The binder covers a patch of hypersensitive response-inducing protein, from Dikarya, where strands and loops present aromatic, aliphatic and polar side chains. It is an 80-residue minibinder that meets this surface with its third and fourth helices. All structures and binding changes here come from a computer model's assessment of predicted interfaces, not from measurement.

Target sequence: MFSSVGKIVALAAMFSSALAAQPTGGPAVMTLQIWSGPFTCPAPNSAIPTDGSAGTLLKTITIPEVTCAVANFPLDSAFTATMTTAPKTGTAGCYVQLFKEQGCGTTLTNQYHGYPFDSVVVGSGVGCGNPVAFPYGAVEIVCE

Starting binder: MISERELRKRLREKLRRIREAGPEEAIRLAEEMKEIAKDYPEYKEMAEFLIMELPHKHDIQERLTKRGLEYIRRLERLLQ

Predicted starting complex, target first:
């Protein structure tokens, strides 16, 4: 009888360990805004001025992970992003990923650049980002 | 002019070395990729973008970041 009880205890421990390891939450969601510029980010945590000195607001995008949004990021433009829903627990970081072409597929010519969020909680963000080297045509949020 | 298959092989070998390179050597290897791909416009364009991106792929210790390493590995897969 005790050997059967021992088996039950082992199963309970296995189930408890599996449940404790399961991540919760996600997918992350960001809201991103694009300003026409010209405006050069003084730092990644800086704010984009809204008094007209960074140009006009071109677009506001709200997307979760695994969603590609087609959007124009001209040279000299600036963007900001804010996390409105946190990623699953255990996530080490998230990134705004800008793609050269009008899609998020990885091809020889569709290069991308990542802008790290400063944390993985609601309210985390990219305070200010500039396109690097060329204009971009699409964006996604990527979390690892 | 080398075949596209041989080009892909040579580009993958350069990328393998870039995975372990500091920023100066990585850029030099990417410039070599651009030169060997000069007759293949899409491969040359890929190498040009890599040259522009490599300065952003290393940390302050001059090592490839985790994201930089993933970027290189994705290019290697594209060149299979």
């Amino acid at each position: 009888m005790f050997s059967s009880v021992g088996k039950i205890v082992a199963l309970a421990a296995m189930f408890s360990s599996a449940l404790a390891a399961q991540p919760t939450g996600g997918p992350a969601v960001m809201t991103l805004q694009i300003w026409s510029g010209p405006f050069t980010c003084p730092a990644p945590n800086s704010a984009i001025p809204t008094d007209g000195s960074a140009g006009t607001l071109l677009k506001t995008i709200t997307i979760p992970e695994v969603t590609c949004a087609v959007a124009n990021f001209p040279l000299d433009s600036a963007f900001t992003a804010t996390m409105t829903t946190a990623p699953k627990t255990g996530t080490a970081g998230c990134y705004v990923q800008l793609f050269k072409e009008q899609g998020c597929g990885t091809t020889l010519t569709n290069q991308y650049h990542g802008y790290p969020f400063d944390s993985v909680v609601v309210g985390s963000g990219v305070g200010c980002g500039n396109p690097v080297a060329f204009p971009y045509g699409a964006v996604e949020i990527v979390c690892e | 002019m080398i075949s596209e298959r041989e080009l892909r092989k040579r580009l993958r070998e350069k990328l393998r070395r870039i995975r372990e390179a500091g920023p100066e050597e990585a850029i030099r290897l990417a410039e070599e990729m651009k030169e060997i791909a000069k007759d293949y416009p899409e491969y040359k364009e890929m190498a040009e973008f890599l040259i522009m991106e490599l300065p952003h792929k290393h940390d302050i210790q001059e090592r490839l970041t985790k994201r930089g390493l993933e970027y290189i590995r994705r290019l290697e897969r594209l060149l299979q």

Each design makes substitutions in the template, the best binder so far. Residues numbered above 80 belong to the target, and all others named belong to the binder.

## Design 1

Q: What does F49Q/K66R do to the starting binder?

A: Computed binding goes down, and the starting binder remains the template. F49, on helix 3, packs against target K100, T109, Q111 and F134, while K66 has no steady contact. The variant cannot be placed reliably, plausibly because glutamine lacks the ring's broad nonpolar face.

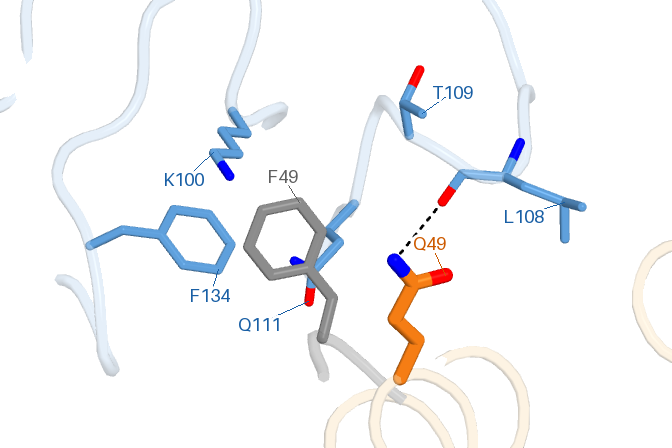
F49Q near target K100, Q111 and F134, with the old side chain gray, the new one orange and target residues blue, as in all close-ups. In every panel, a dashed line is a polar contact in that particular model; the text counts only contacts that most of the models share.

## Design 2

Q: How do two lysines on helix 3, M46K/E53K, fare?

A: They are expected to reduce affinity. In the template, M46 rests on target L108 and E53 hydrogen-bonds to H113. No dependable pose emerges, but a charge beside leucine and the loss of a hydrogen-bond acceptor could both hurt.

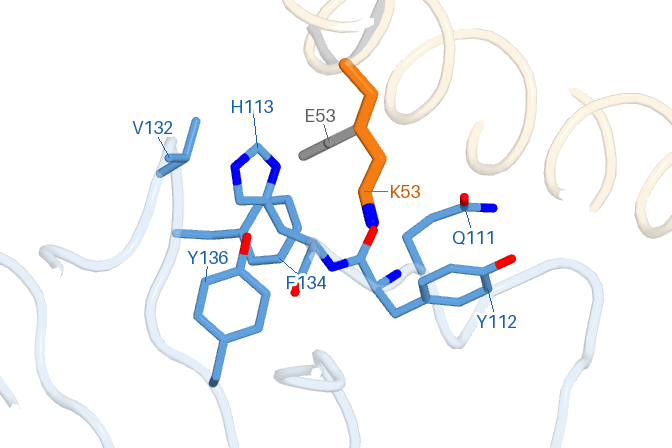
E53K laid onto the template's pose, near target Y112, H113 and F134.

## Design 3

Q: What follows from E70T/R74Q on helix 4?

A: Computed binding goes up, making this the template. Q74 keeps arginine's hydrogen bond to target Y112 but gives up packing on T106, and position 70 has no steady contact before or after. Elsewhere R67 gains packing on E144, while F49 loses T109 and H56 loses V132. A neutral amide seems sufficient at 74, though the contacts do not clearly explain the gain.

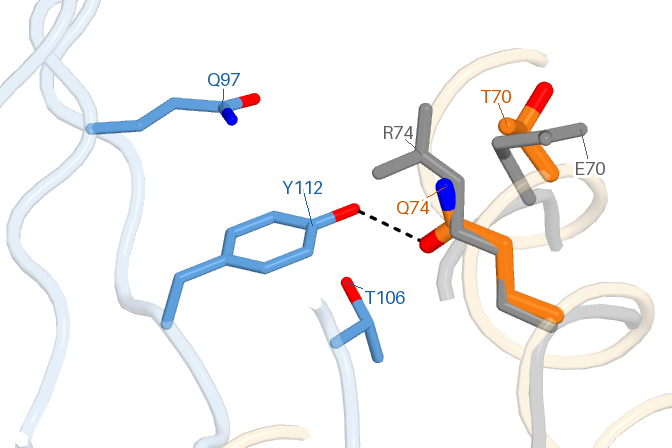
R74Q and E70T with target Q97, T106 and Y112.

## Design 4

Q: What about E42K/Q74N?

A: The pair is expected to reduce affinity. The pose shifts, and K42 on helix 3 keeps only target T109 of the L108 and T109 that glutamate touched. N74 packs on T106 but loses the hydrogen bond to Y112, perhaps because it is one carbon shorter than glutamine.

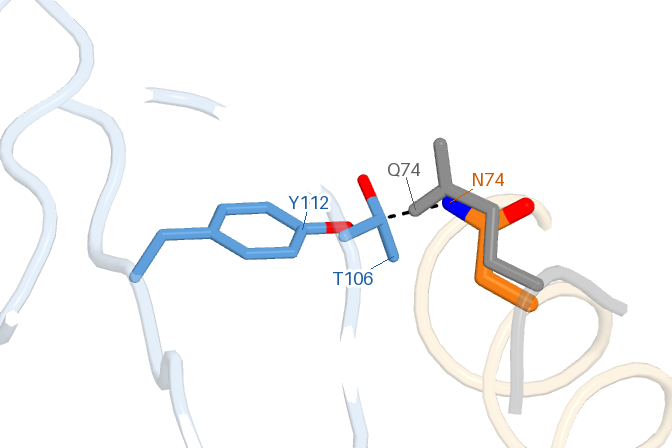
Q74N beside target T106 and Y112.

## Design 5

Q: How does the interface respond to E42D/L78M?

A: Computed binding drops sharply. Both positions meet one target loop, E42 at L108 and T109, and L78, near the end of helix 4, at T106 and T107. The variant's placement is uncertain. Aspartate's shorter reach or methionine's unbranched shape may spoil the fit.

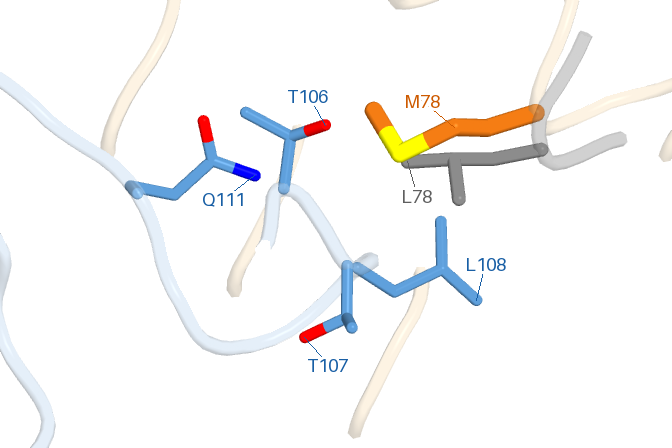
L78M with target T106, T107 and L108.

## Design 6

Q: What comes of introducing two rings with E45H/Q74Y?

A: A large loss of affinity is expected. E45, on helix 3, forms a salt bridge with target K100 and packs on T109, while Q74 bonds to Y112. Histidine cannot supply that negative charge and tyrosine may be too bulky, though no trustworthy pose is available to check.

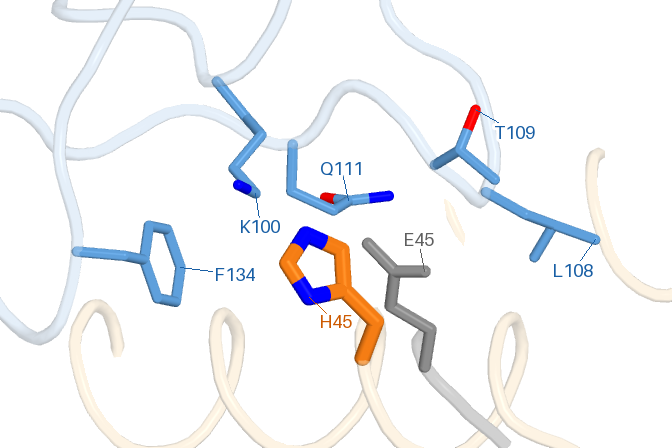
E45H near target K100, T109 and F134.

## Design 7

Q: What happens at the end of helix 4 with L78Y/L79Q?

A: Computed binding falls steeply, and the model finds no convincing pose. L78 packs on target T106 and T107, whereas L79 only grazes L108. That makes the larger tyrosine at 78 the likelier culprit, although the two effects are not separated.

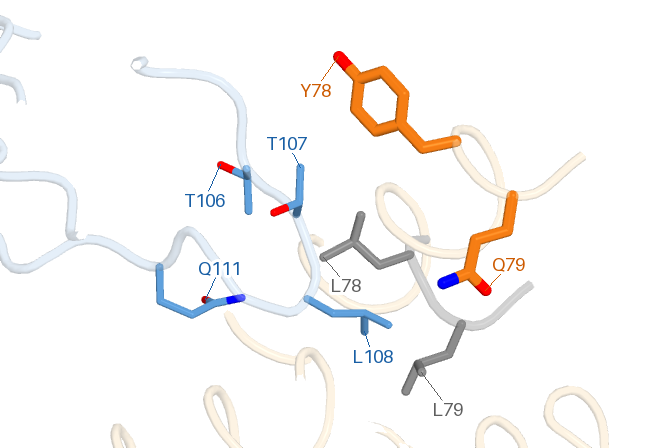
L78Y and L79Q laid onto the template's pose, beside target T106 to L108.

## Design 8

Q: Where does F49L/E53P lead?

A: It is expected to reduce affinity greatly. F49 lies against target K100, Q111 and F134, and E53 both packs on and bonds to H113. Leucine offers less surface, while proline cannot make that bond and tends to disrupt helices. Either could explain the lack of a settled pose.

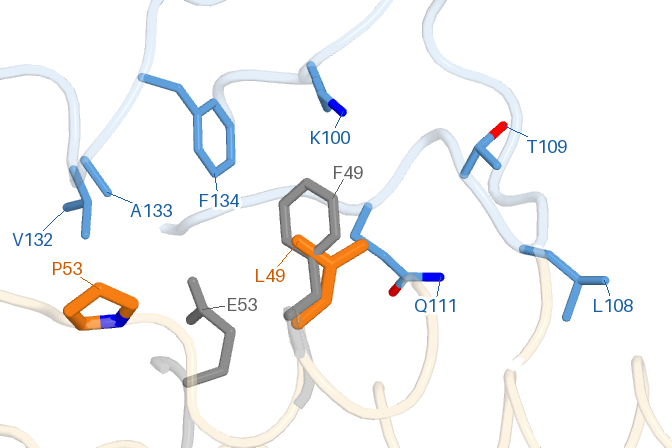
F49L and E53P laid onto the template's pose, near target K100, Q111 and F134.

## Design 9

Q: What is the effect of K66R/R67N on helix 4?

A: The pair is expected to enhance affinity and becomes the template. R66 packs on target E144, where lysine had no steady partner. N67 gives up arginine's salt bridge with E144, keeps its Y95 packing and Q97 hydrogen bond, and adds a bond to the backbone of G114. Elsewhere E53 gains A133 and F134, while E45 loses its salt bridge. The two positions may benefit from sharing the work along these target strands.

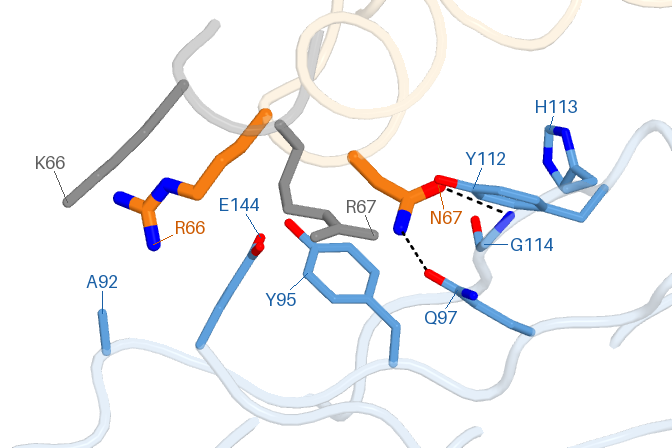
R67N and K66R with target Y95, Q97, G114 and E144.

## Design 10

Q: How does E42L/Y71H compare?

A: Computed binding rises, so both substitutions are carried forward. L42 packs on target L108 and T109, which glutamate only brushed in the previous template. On helix 4, H71 keeps tyrosine's packing on Y112 but loses its contacts with Q111. The pose shifts, restoring E45's salt bridge with K100 and bringing M46 against Q111. The smaller ring may allow this reseating, or leucine's packing may favor it.

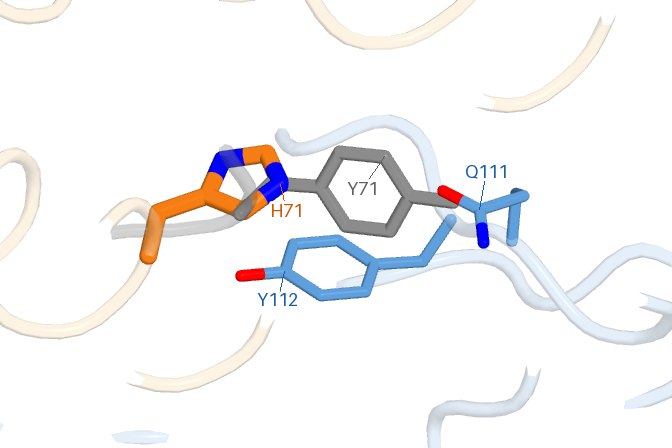
Y71H beside target Q111 and Y112.

## Design 11

Q: What does F49W/N67R bring?

A: Computed binding goes down. F49 now contacts target Q111, Y112, F134 and Y136. Tryptophan keeps Q111 and F134 and adds K100, but loses both tyrosines. R67 retains Y95 and gains a hydrogen bond to Q97 and a salt bridge with E144, while L42 loses T109 and M46 loses Q111. A poorer fit of the larger ring may outweigh the polar gains.

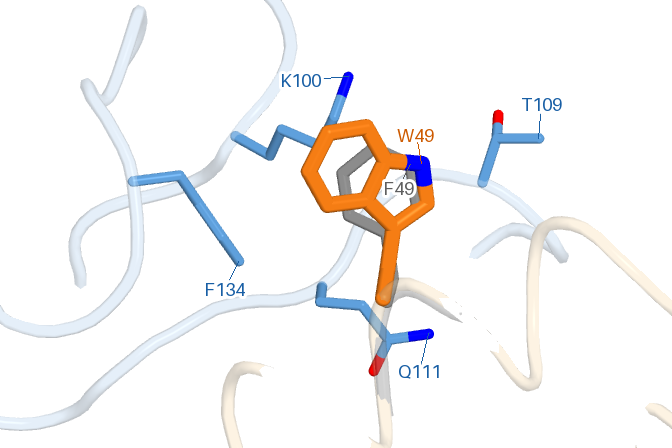
F49W with target K100, Q111 and F134, the old binder laid onto the new pose.

## Design 12

Q: How do the nonpolar substitutions M46A/L75I perform?

A: They are expected to reduce affinity substantially. A46 loses methionine's packing on target L108 and Q111, and I75 on helix 4 loses leucine's faint touch on Q111. The pose moves, and F49 parts from Y136. Alanine is probably too small to fill the space at 46.

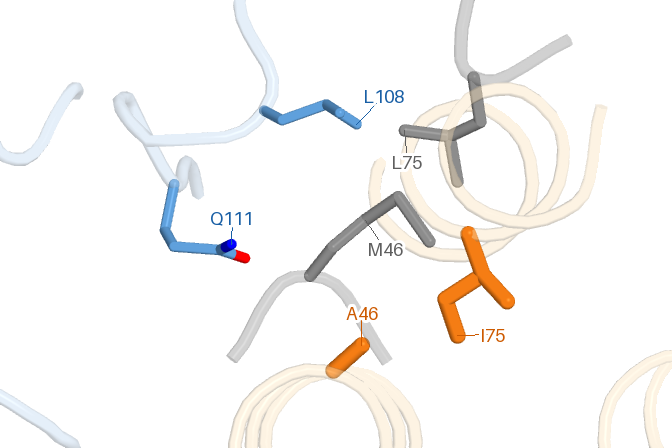
M46A and L75I with target L108 and Q111.

## Design 13

Q: What results from E53R/H56N on helix 3?

A: Computed binding declines markedly. R53 still packs on target H113, but trades glutamate's hydrogen bonds with H113 and the G114 backbone for one with the Y112 backbone. H56 packed on Y95, G114 and P116 and bonded to the G114 backbone, whereas N56 merely skims H113, Y115 and V132. Losing these anchors may be why the pose shifts.

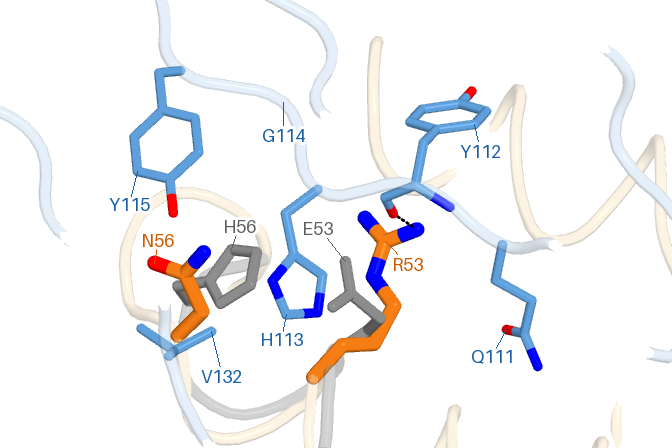
E53R and H56N near target Y112, H113 and G114, the old binder laid onto the new pose.

## Design 14

Q: What does L42I/F49L do?

A: Expected affinity is far lower, with no reliable placement. Isoleucine moves the branch point of the side chain facing target L108 and T109. Leucine removes the ring that meets Y112, F134 and Y136, and this is the second time it has accompanied a large loss at 49.

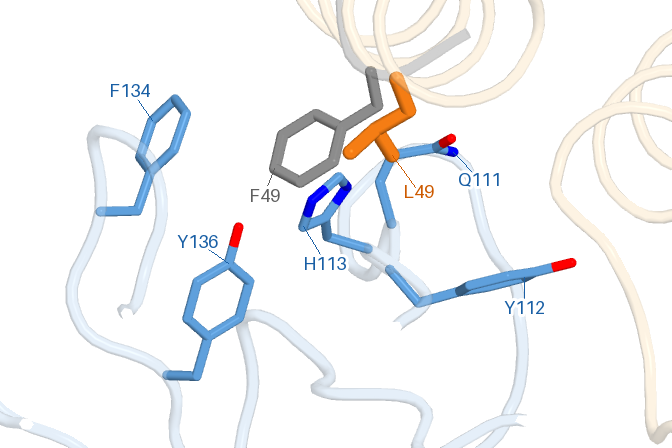
F49L laid onto the template's pose, near target Y112, F134 and Y136.

## Design 15

Q: And Y43T/F49I?

A: Computed binding plunges, and the pose is unresolved. Y43, on helix 3, packs on target L108, and F49 meets the aromatic cluster around F134. Both replacements are smaller and branch next to the backbone, which may cost packing and helix stability.

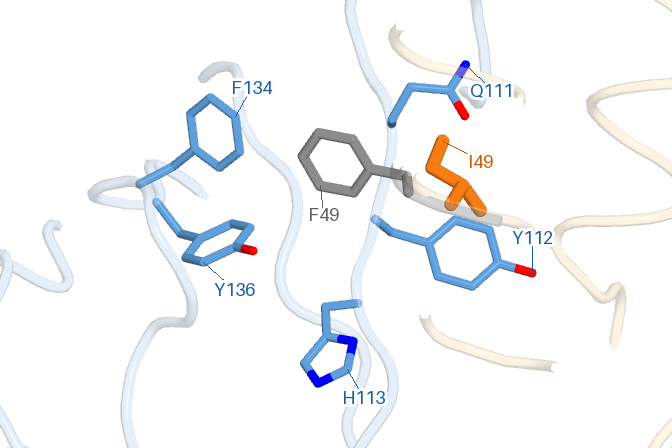
F49I laid onto the template's pose, near target Y112, F134 and Y136.

## Design 16

Q: How does the template take M46H/T65I?

A: The pair is expected to reduce affinity severely. M46 lies on target L108 and Q111, while T65, in the loop before helix 4, hardly reaches Y95. No firm pose is found. A rigid, polar histidine may be a poor stand-in for flexible methionine, though isoleucine could also disturb the loop.

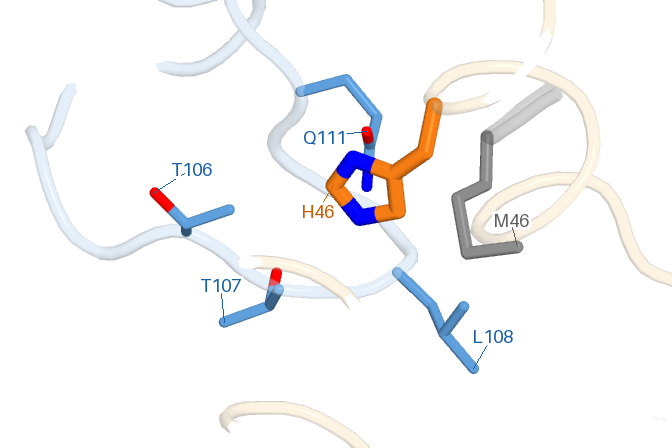
M46H laid onto the template's pose, near target T107, L108 and Q111.

## Design 17

Q: What do two glutamates on helix 3, L42E/M52E, change?

A: Computed binding goes up, and this becomes the template. E42 packs on target L108 and T109 just as leucine did. E52 packs on A133 and F134, where methionine touched V132, so glutamate's carbon stem can apparently serve as a packing surface. M46 swaps packing on Q111 for a backbone hydrogen bond to it. However, E45 loses its K100 salt bridge and approaches the like-charged E101, so the contacts only partly explain the gain.

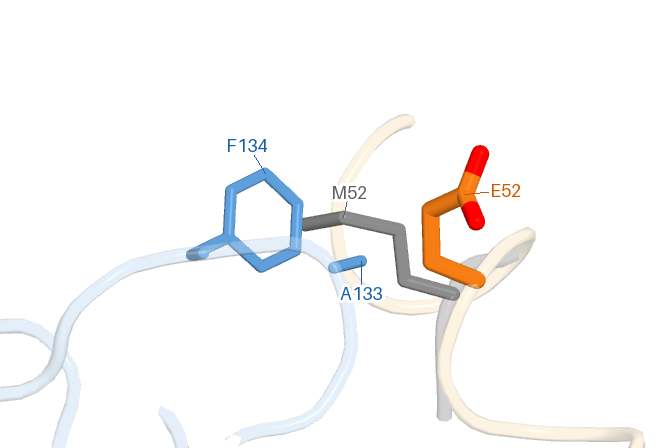
M52E with target A133 and F134, the old binder laid onto the new pose.

## Design 18

Q: What is the outcome of F49Q/N67Q?

A: A steep reduction in affinity is expected, and no credible pose appears. Q49 removes the ring contacting target K100, Q111, Y112, F134 and Y136, echoing design 1. Q67 lengthens the amide that packs on Y95 and bonds to Q97, which may add to the loss.

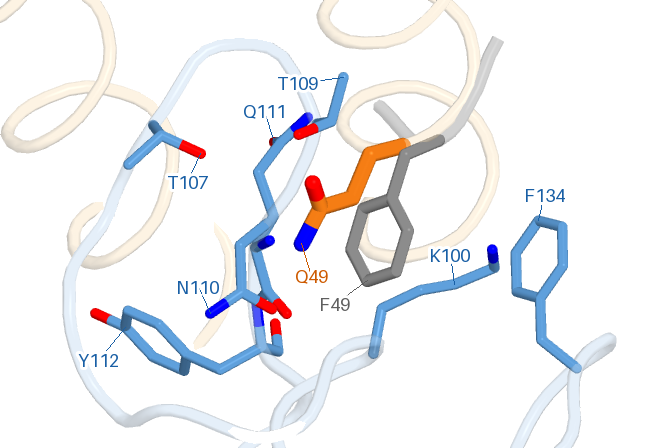
F49Q laid onto the template's pose, near target K100, Q111, Y112 and F134.

## Design 19

Q: How does T70N/L78N on helix 4 turn out?

A: Computed binding goes down a long way. T70 only lightly touches target Y112 and E144, while L78 packs on T107 and L108. Neither asparagine holds a steady contact, the pose shifts, and E52 loses F134. A short polar group at 78 probably cannot replace leucine's nonpolar packing.

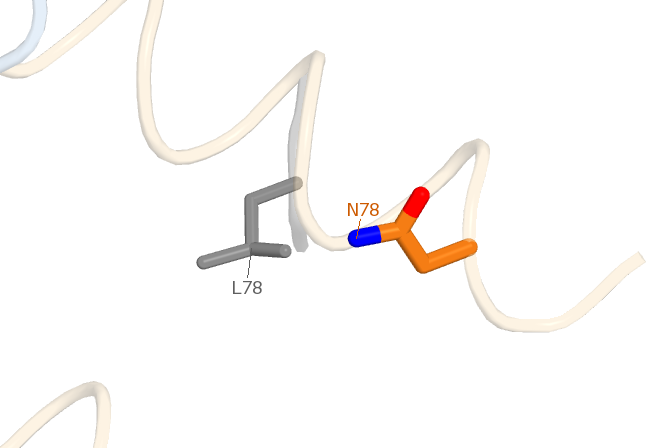
L78N with the old binder laid onto the new pose and no target residue close enough to draw.

## The overall result

Design 17 is the best, with a confidently predicted interface and far better computed binding than the start. It carries M52E/K66R/R67N/E70T/Y71H/R74Q, with position 42 back at glutamate.

Final binder: MISERELRKRLREKLRRIREAGPEEAIRLAEEMKEIAKDYPEYKEMAEFLIEELPHKHDIQERLTRNGLTHIRQLERLLQ

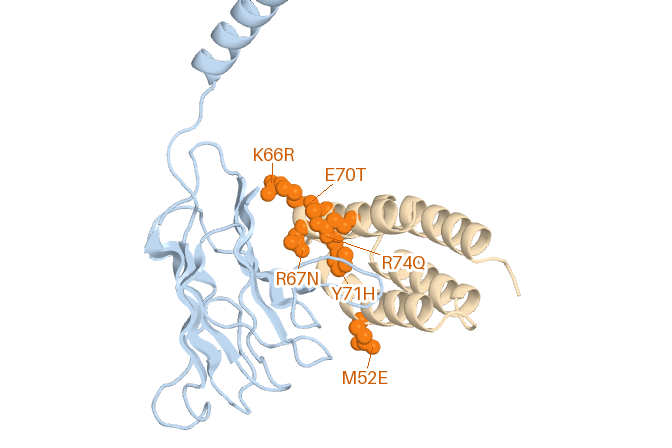
The final complex, with the target pale blue, the binder pale orange and side chains that differ from the start as orange spheres.

## What this target wants

Because substitutions came in pairs, preferences at single positions are inferences. On helix 3, the predictions favor phenylalanine at 49, against target K100, Q111, Y112, F134 and Y136. Every design replacing it, whether with glutamine, leucine, isoleucine or tryptophan, lowers computed binding. They also favor nonpolar packing around target L108 from Y43, M46 and L78, with glutamate or leucine at 42. E53 and H56 suit the region around H113, and glutamate at 52 fits against A133 and F134.

Along helix 4, the favored side chains are polar: R66 against target E144, N67 at Y95 and Q97, H71 at Q111 and Y112, and Q74 within hydrogen-bonding reach of T106 or Y112.

The predictions discourage positive charge or proline at 53, small or polar residues at 46, asparagine or tyrosine at 74, and replacing leucine at 78. An added salt bridge does not guarantee better computed binding, and preserving the packing at 46, 49 and 78 appears to matter more.